Student: The target is a rubrerythrin diiron-binding domain-containing protein from an Omnitrophica bacterium, possibly just one domain of it.

Target sequence: MKYLRKDKFSKPFTASDILNLALEKEKSSYEFYSKIIEQTKNASLLKLLKQLKDAELGHIRAIKALISK

Starting antibody Fv: VH: QVQLVQSGAEVKKPGSSVKVSCKASGGTFSNKEFGWVRQAPGQGLEWVGSVNLNNGKANYARKFQGRVTITADKSSNIAYMELTSLRFEDTAVYYCARDLYYRDSSGRYILTYALDVWGQGTTVTVSS VL: QSALTQPPSASGSPGQSVTISCTGTYNDSIDGNSISWYQQHAGKVPKLMIFEVSKRPSGVPDRFSGSKSGNTASLTVSGLQAEDEADYYCSSGDLVKDIMVFGGGTKLTVL

Backbone model:
């Protein structure tokens, strides 16, 4: 085994690390749709974008519940 | 049934600090997200912050940022709230409360930001 | 960061319905947020009455109902009873920013 410093290797991802990464990704997606919705006038597209935003919120809620467990 | 039991009343001088504890006991804990809420005499409810007892992650209301520290002891199921540089207007009852962990009709668990179980409150009086 | 505005008081006679409003500061400022309602009798700890806009915890009677339209959430108490006399607070939880805020409270009087 080559000489390896502990700080040179990232720690293994824990379940908590994975959940926090997923949470941040879902939050970013939620904010993305929120921004696009503000710029959208087409009613059919607006309805779809709001549905996608609501799905991301559902994912955020689920991930938060798992982190709290 | 889950119970939240808080530490006893405190009388403090301006400029000092107070640390309030909240022990969660009874039942099976399925959600370890806890909030701190205060109520000054004759006033409304004010959210101070929250903590997850498993990982110690805390969130704070902007008003208290820099003066409040919320911590947790996972092994004992105790949350703590410490407020520093006390002022007369910090006189209040300080509550801890548990976030509701709801299972919806599809069987999915949801964290609701709703406080369903409350401690008895801890009266903090700031007096010279 | 959004404030919630409630009327300072509300009243009704026994058997009537009363609605308490809770309005966010900005248009759509409570959109996507978790809305809850709490009852507090004088000298007692708050009790959760409604969560997720319209859901009742176990043990809360169905005469308590919640709704939301636009930037305003509402608590309706039907079949008003003397024991409903209390302070009522709404709250809004922002799941993205991880913050929570309470409304200023409404004193409900049963005449």
């Amino acid at each position: 085994m080559k000489y390896l410093r502990k700080d040179k290797f990232s720690k293994p991802f824990t379940a908590s690390d994975i959940l926090n990464l997923a949470l941040e990704k879902e939050k970013s997606s939620y904010e993305f749709y929120s921004k696009i919705i503000e710029q959208t006038k087409n009613a059919s597209l607006l309805k779809l974008l709001k549905q996608l935003k609501d799905a991301e919120l559902g994912h955020i809620r689920a991930i938060k519940a798992l982190i709290s467990k | 049934q889950v119970q939240l039991v808080q530490s006893g009343a405190e009388v403090k001088k301006p400029g000092s600090s107070v640390k309030v504890s909240c022990k969660a006991s009874g039942g099976t804990f399925s959600n370890k997200e806890f909030g701190w809420v205060r109520q000054a005499p004759g006033q409304g409810l004010e959210w101070v912050g929250s903590v997850n007892l498993n990982n110690g992650k805390a969130n704070y209301a902007r008003k208290f940022q820099g003066r409040v520290t919320i911590t947790a002891d996972k092994s004992s199921n105790i949350a703590y709230m410490e407020l520093t540089s006390l002022r007369f207007e910090d006189t209040a009852v300080y509550y801890c409360a548990r976030d509701l962990y709801y299972r919806d009709s599809s069987g999915r668990y949801i964290l609701t930001y709703a406080l369903d179980v409350w401690g008895q409150g801890t009266t903090v009086t700031v007096s010279s | 960061q959004s404030a919630l505005t409630q009327p300072p008081s509300a009243s009704g006679s026994p058997g009537q319905s009363v609605t308490i409003s809770c309005t966010g500061t900005y248009n759509d400022s409570i959109d996507g947020n978790s809305i809850s309602w709490y009852q507090q009798h004088a000298g007692k700890v708050p009790k959760l009455m409604i969560f997720e806009v319209s859901k009742r915890p176990s043990g809360v009677p169905d005469r308590f109902s919640g709704s939301k339209s636009g930037n305003t959430a509402s608590l309706t108490v039907s079949g008003l009873q003397a024991e409903d006399e209390a302070d009522y607070y709404c709250s809004s939880g922002d799941l993205v920013k991880d913050i929570m805020v309470f409304g200023g409270g409404t004193k409900l009087t049963v005449l």

Where do they meet?

Tutor: On a mostly helical, positively charged target surface, including Lys27, Lys53 and a stretch from Leu57 to Lys69. All structures and binding effects here are computed, not measured. HC and LC mark the binder's heavy and light chains, each numbered sequentially; residues without a chain label are the target's. The template is the best design so far.

Student: HC Tyr101, in CDR-H3, grazes Ala65 and Lys69. Does HC Y101L reduce affinity?

Tutor: No, predicted affinity seems steady, so the template stays. The leucine packs against both residues, and HC Tyr109 meets Lys69, apparently too little to matter alone.

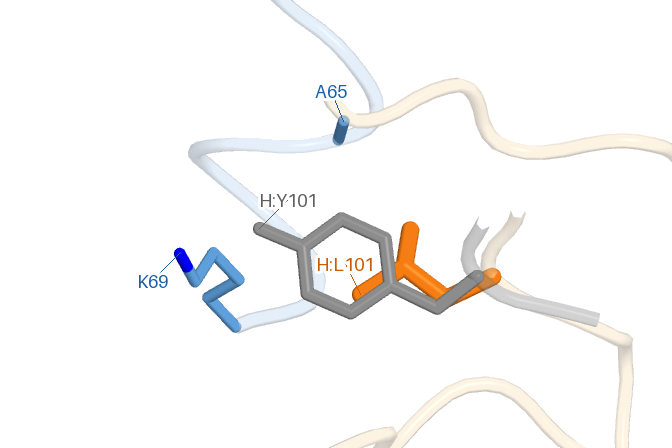
HC Y101L beside Ala65 and Lys69, with the old side chain gray, the new one orange and target residues blue. Here and below, any dashes link polar atoms that lie close in one sampled model; the text counts only contacts that most of the models share.

Student: HC Ile110, in CDR-H3, rests against Arg61. Is the HC I110V variant a better binder than the template?

Tutor: No, they're predicted to be on par. Valine, one carbon shorter, only brushes Arg61, which suggests that carbon contributes little here.

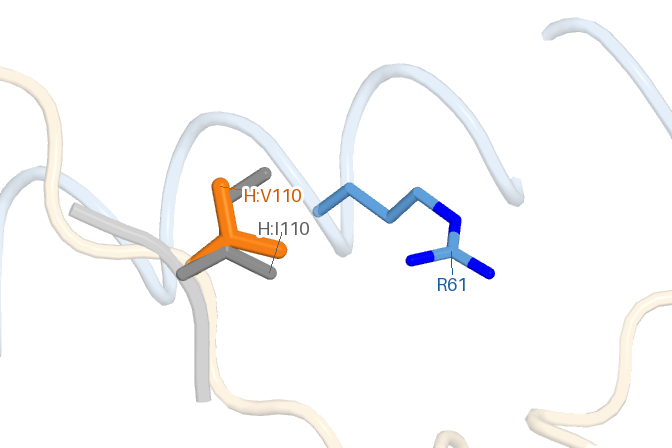
HC I110V beside Arg61, with the old binder overlaid on the new pose.

Student: HC Asn55, in CDR-H2, skims Ile67, while HC Ile110 meets Arg61 and HC Leu111 covers Lys64 and Ala65. Predict the effect of HC N55A+I110V+L111A on complex formation.

Tutor: It is predicted to be unaffected. HC Ala55 grazes Asn20, and HC Val110 and HC Ala111 graze Arg61. HC Tyr113 loses its hydrogen bond to Lys64, but HC Asn31 and HC Asn54 gain bonds to the backbone of Lys69 and Ile67 respectively, perhaps compensating.

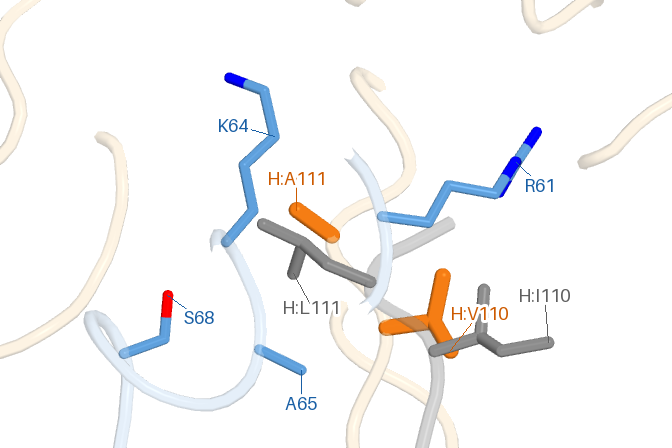
HC L111A+I110V with Arg61, Lys64, Ala65 and Ser68.

Student: HC Glu33 hydrogen-bonds to Ser68 and HC Tyr113 to Lys64, while LC Asp98, in CDR-L3, forms salt bridges with Lys27 and Lys64. Would HC E33L + HC Y113F + LC D98N hurt how the binder sticks?

Tutor: Yes, it's predicted to hurt, and the variant is dropped. No reliable pose emerges, so its contacts are unknown. Each edit removes a charge or hydroxyl that was in use, a plausible cause, but none can be singled out.

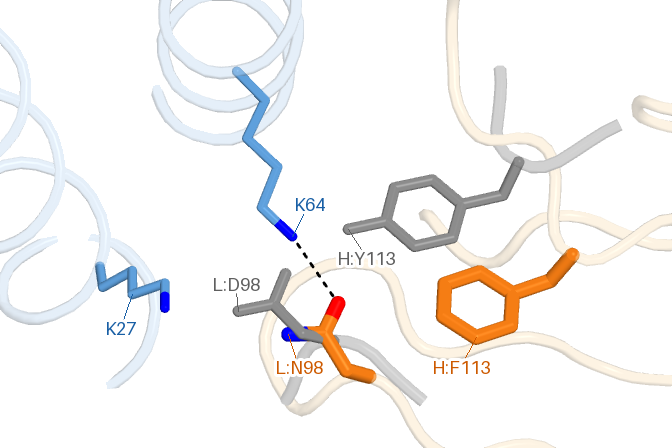
LC D98N + HC Y113F with Lys27 and Lys64.

Student: Back in CDR-H3, HC Tyr101 grazes Ala65 and Lys69, HC Ile110 meets Arg61, and HC Leu111 covers Lys64 and Ala65. Does HC Y101L+I110V+L111Y strengthen the binder's hold?

Tutor: Yes, it strengthens predicted binding and becomes the template. HC Tyr111 lies against Lys64 and Ser68 and makes a backbone-to-backbone hydrogen bond with Arg61. HC Val110 contacts Arg61, HC Leu101 contacts Ala65 and Lys69, and HC Tyr109 reaches Lys69, although HC Tyr113 and LC Leu95 lose hydrogen bonds to Lys64. The first two edits are each neutral alone, so the broad tyrosine ring may be what helps, but so may the combination.

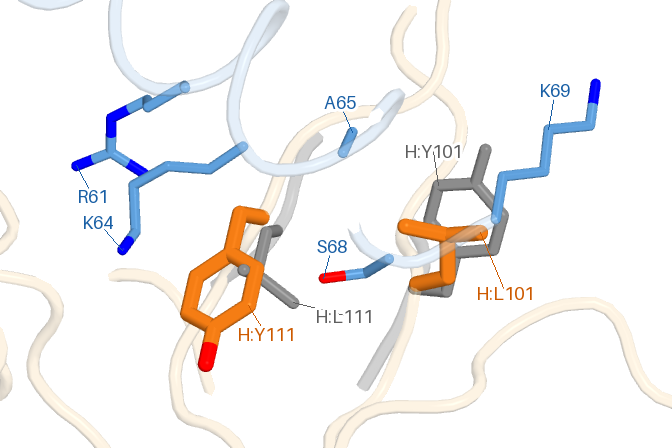
HC L111Y+Y101L with Arg61, Lys64, Ala65, Ser68 and Lys69.

Student: LC Leu95, in CDR-L3, sits against Leu57, Arg61 and Lys64. Rate LC L95F: helps, hurts or neutral?

Tutor: It helps in the prediction and joins the template. Phenylalanine keeps Leu57 and Arg61 but gives up Lys64. With no new partner, the contacts don't explain the gain; perhaps a flat ring fits better against the target's leucine and arginine.

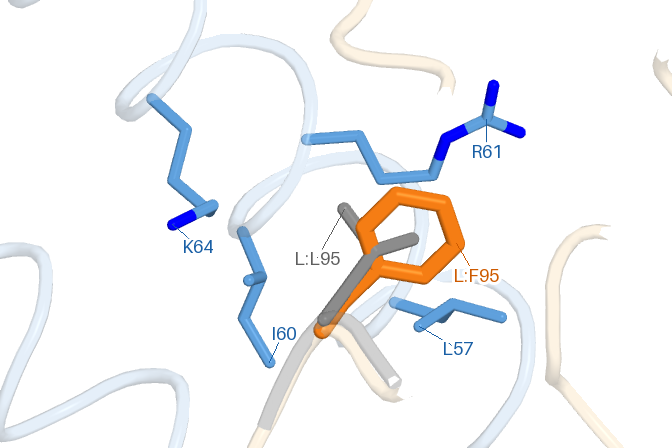
LC L95F with Leu57, Ile60, Arg61 and Lys64.

Student: HC Thr112, in CDR-H3, just brushes Arg61. Does HC T112Y reduce affinity?

Tutor: No, computed affinity seems steady, and the template stands. Tyrosine also only brushes Arg61, so its bulk apparently goes unused.

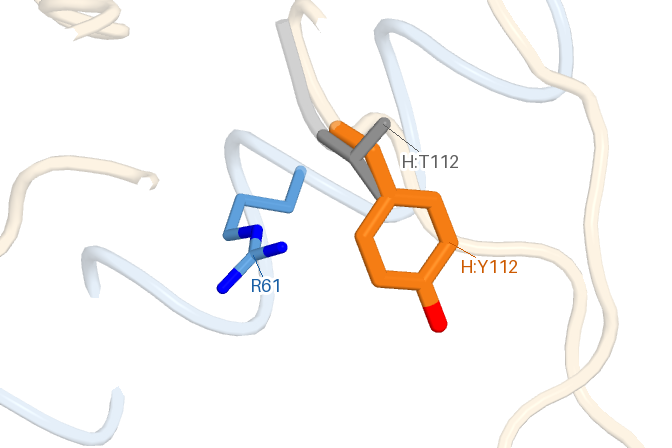
HC T112Y beside Arg61.

Student: HC Arg108 grazes Ala62 and HC Tyr113 grazes Lys64, while HC Tyr111 bonds to Arg61 and covers Lys64 and Ser68. Is HC R108G+Y111M+Y113V a better binder than the template?

Tutor: No, it's predicted to be poorer. HC Gly108 and HC Val113 have no lasting target contact. HC Met111 keeps the backbone bonds and packs against Arg61 and Lys64, but not Ser68. HC Leu101 loses Lys69, while HC Lys32 and HC Asn52 make new contacts with Ser68. Losing aromatic surface may be the cost, though glycine could also loosen the loop.

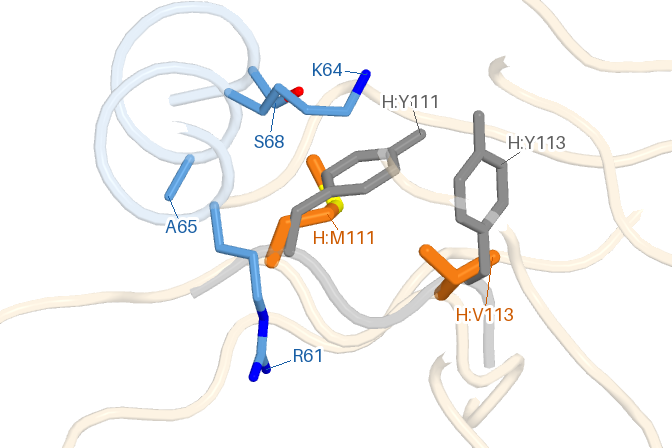
HC Y111M+Y113V with Arg61, Lys64, Ala65 and Ser68.

Student: HC Lys32, in CDR-H1, shares a backbone-to-backbone hydrogen bond with Ser68. What does HC K32S do to complex formation?

Tutor: It is predicted to disfavour it. The serine makes no stable contact, HC Asn52 loses its bond to Ile67, and HC Leu101 leaves Ala65 and Lys69. New hydrogen bonds elsewhere, to Ser68 and Lys64, don't appear to compensate. Serine has the same backbone atoms, so the lysine side chain probably helps position the loops.

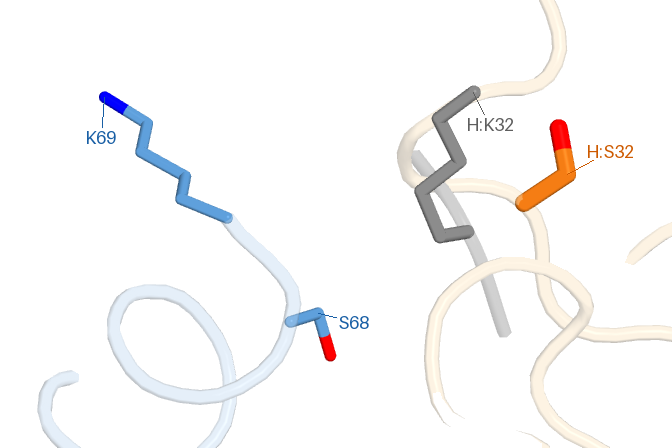
HC K32S with Ser68 and Lys69.

Student: HC Ser30 skims Ser68 and Lys69, HC Tyr109 leans on Lys69, and LC Phe95 on Leu57 and Arg61. Would HC S30A + HC Y109F + LC F95L hurt binding?

Tutor: Yes, it's expected to hurt. Both HC positions keep their contacts and LC Leu95 regains Lys64, but HC Tyr111 loses a backbone hydrogen bond to Arg61. Undoing LC L95F is the likeliest cause, given its earlier effect alone, though the other edits may contribute.

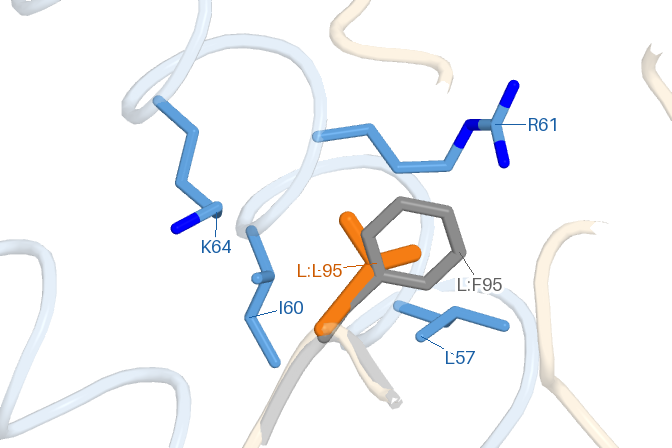
LC F95L with Leu57, Ile60, Arg61 and Lys64.

Student: HC Asn52, in CDR-H2, bonds to the Ile67 backbone, HC Val110 meets Arg61, and LC Asp98 pairs with Lys27 and Lys64. Does HC N52S + HC V110I + LC D98N strengthen the hold?

Tutor: No, modelled binding gets far weaker. HC Ser52 loses steady contact, HC Ile110 only grazes Arg61 and Ala65, and LC Asn98 trades the salt bridges for a hydrogen bond to Lys64. LC Val96 also loses Glu31. Removing a negative charge between lysines is plausibly costly, but the edits' shares can't be separated.

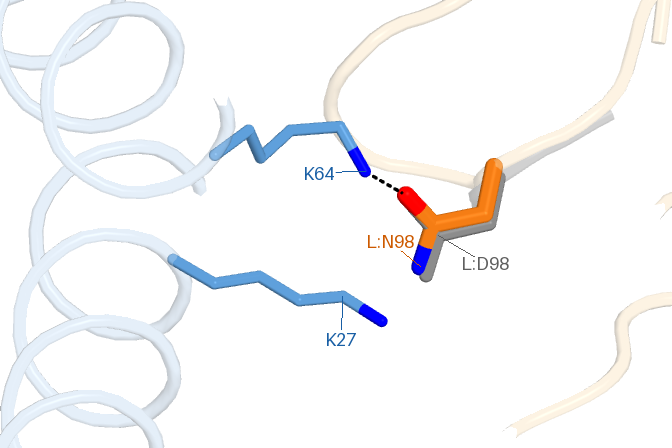
LC D98N with Lys27 and Lys64.

Student: HC Phe29, in CDR-H1, has no consistent target contact. Is HC F29S helpful, harmful or neutral?

Tutor: Neutral, by prediction, so it isn't kept. Serine doesn't engage the target either, which probably explains the tolerance, although HC Lys32 gains packing against Ser68.

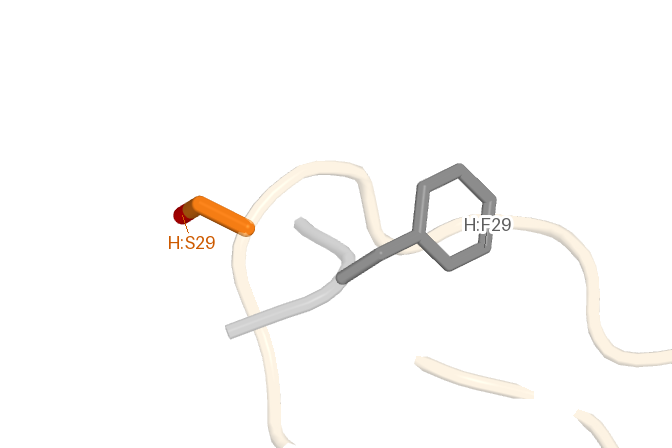
HC F29S, with the old binder overlaid on the new pose and no target residue near enough to draw.

Student: HC Asp99, in CDR-H3, also lacks a stable target contact. Does HC D99N reduce affinity?

Tutor: No, predicted affinity seems to increase, and this becomes the template. Asparagine makes no stable contact either, so the contacts offer no explanation. Removing the charge might help the loop adopt its bound shape, but that is conjecture.

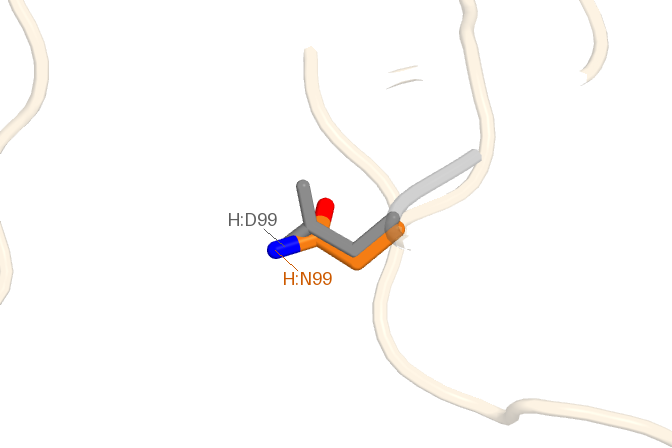
HC D99N, with no target residue near enough to draw.

Student: HC Asn52 bonds to the Ile67 backbone, while Arg61 has HC Val110 against it and a salt bridge from LC Glu52, in CDR-L2. Is HC N52R + HC V110N + LC E52L better than the template?

Tutor: No, it's computed to be a poorer binder. HC Arg52 rests on Ile67 without the hydrogen bond, HC Asn110 still meets Arg61, and LC Leu52 hardly reaches it. HC Tyr111 loses a backbone bond to Arg61, and LC Val96 its packing against Lys27. The lost polar pairings probably outweigh new contacts with Ala62, Lys64 and Ser68.

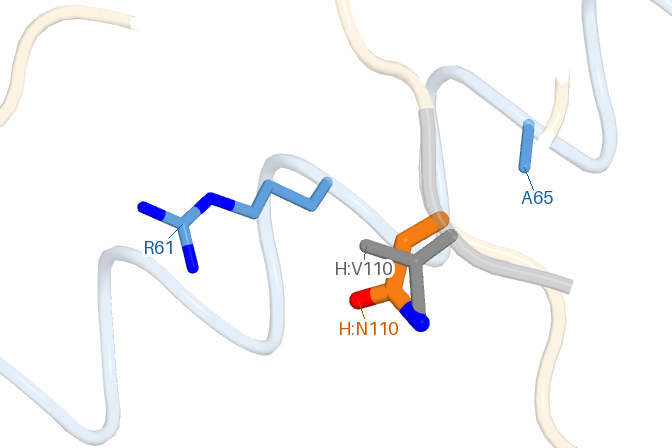
HC V110N with Arg61 and Ala65.

Student: LC Ile30, in CDR-L1, doesn't steadily touch the target. Would LC I30L hurt how the binder sticks?

Tutor: No, no real effect is predicted, and the template stays. Leucine makes no lasting contact either. Neighbouring LC Asp31 loses its salt bridge to Lys53, suggesting that this pairing matters little.

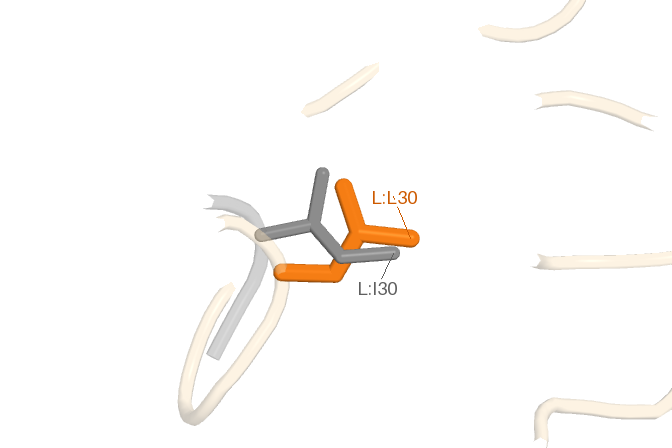
LC I30L, with no target residue near enough to draw.

Student: Which design is best overall?

Tutor: The one carrying HC D99N+Y101L+I110V+L111Y and LC L95F. It is predicted to bind far better than the start, with moderate confidence in the modelled interface.

Its sequence: VH: QVQLVQSGAEVKKPGSSVKVSCKASGGTFSNKEFGWVRQAPGQGLEWVGSVNLNNGKANYARKFQGRVTITADKSSNIAYMELTSLRFEDTAVYYCARNLLYRDSSGRYVYTYALDVWGQGTTVTVSS VL: QSALTQPPSASGSPGQSVTISCTGTYNDSIDGNSISWYQQHAGKVPKLMIFEVSKRPSGVPDRFSGSKSGNTASLTVSGLQAEDEADYYCSSGDFVKDIMVFGGGTKLTVL

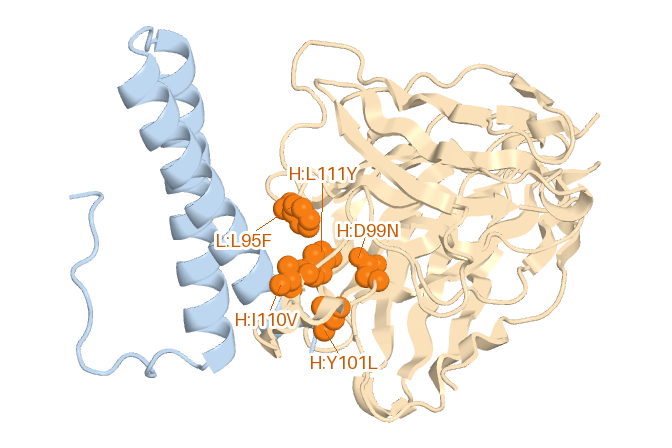
The final complex, with the target pale blue, the binder pale orange and side chains that differ from the start as orange spheres.

Student: What does this target want from a binder?

Tutor: The predictions favour aromatic rings against its helix: tyrosine at HC 111 across Arg61, Lys64, Ala65 and Ser68, and phenylalanine at LC 95 on Leu57 and Arg61. HC Leu101, HC Tyr109 and HC Val110 add packing, and LC Val96 covers Lys27, Tyr30 and Glu31.

They also favour keeping acids opposite the central positive charges, LC Asp98 at Lys27 and Lys64 and LC Glu52 at Arg61, along with the amide of HC Asn52 at the Ile67 backbone. The evidence for these, as for HC Tyr111, comes from combined edits. Single edits favour lysine over serine at HC 32, and neutral asparagine at HC 99, where the acid has no target partner.

On these predictions, avoid removing those rings or paired acids, and expect little from added bulk that hardly reaches the target, as at HC 112.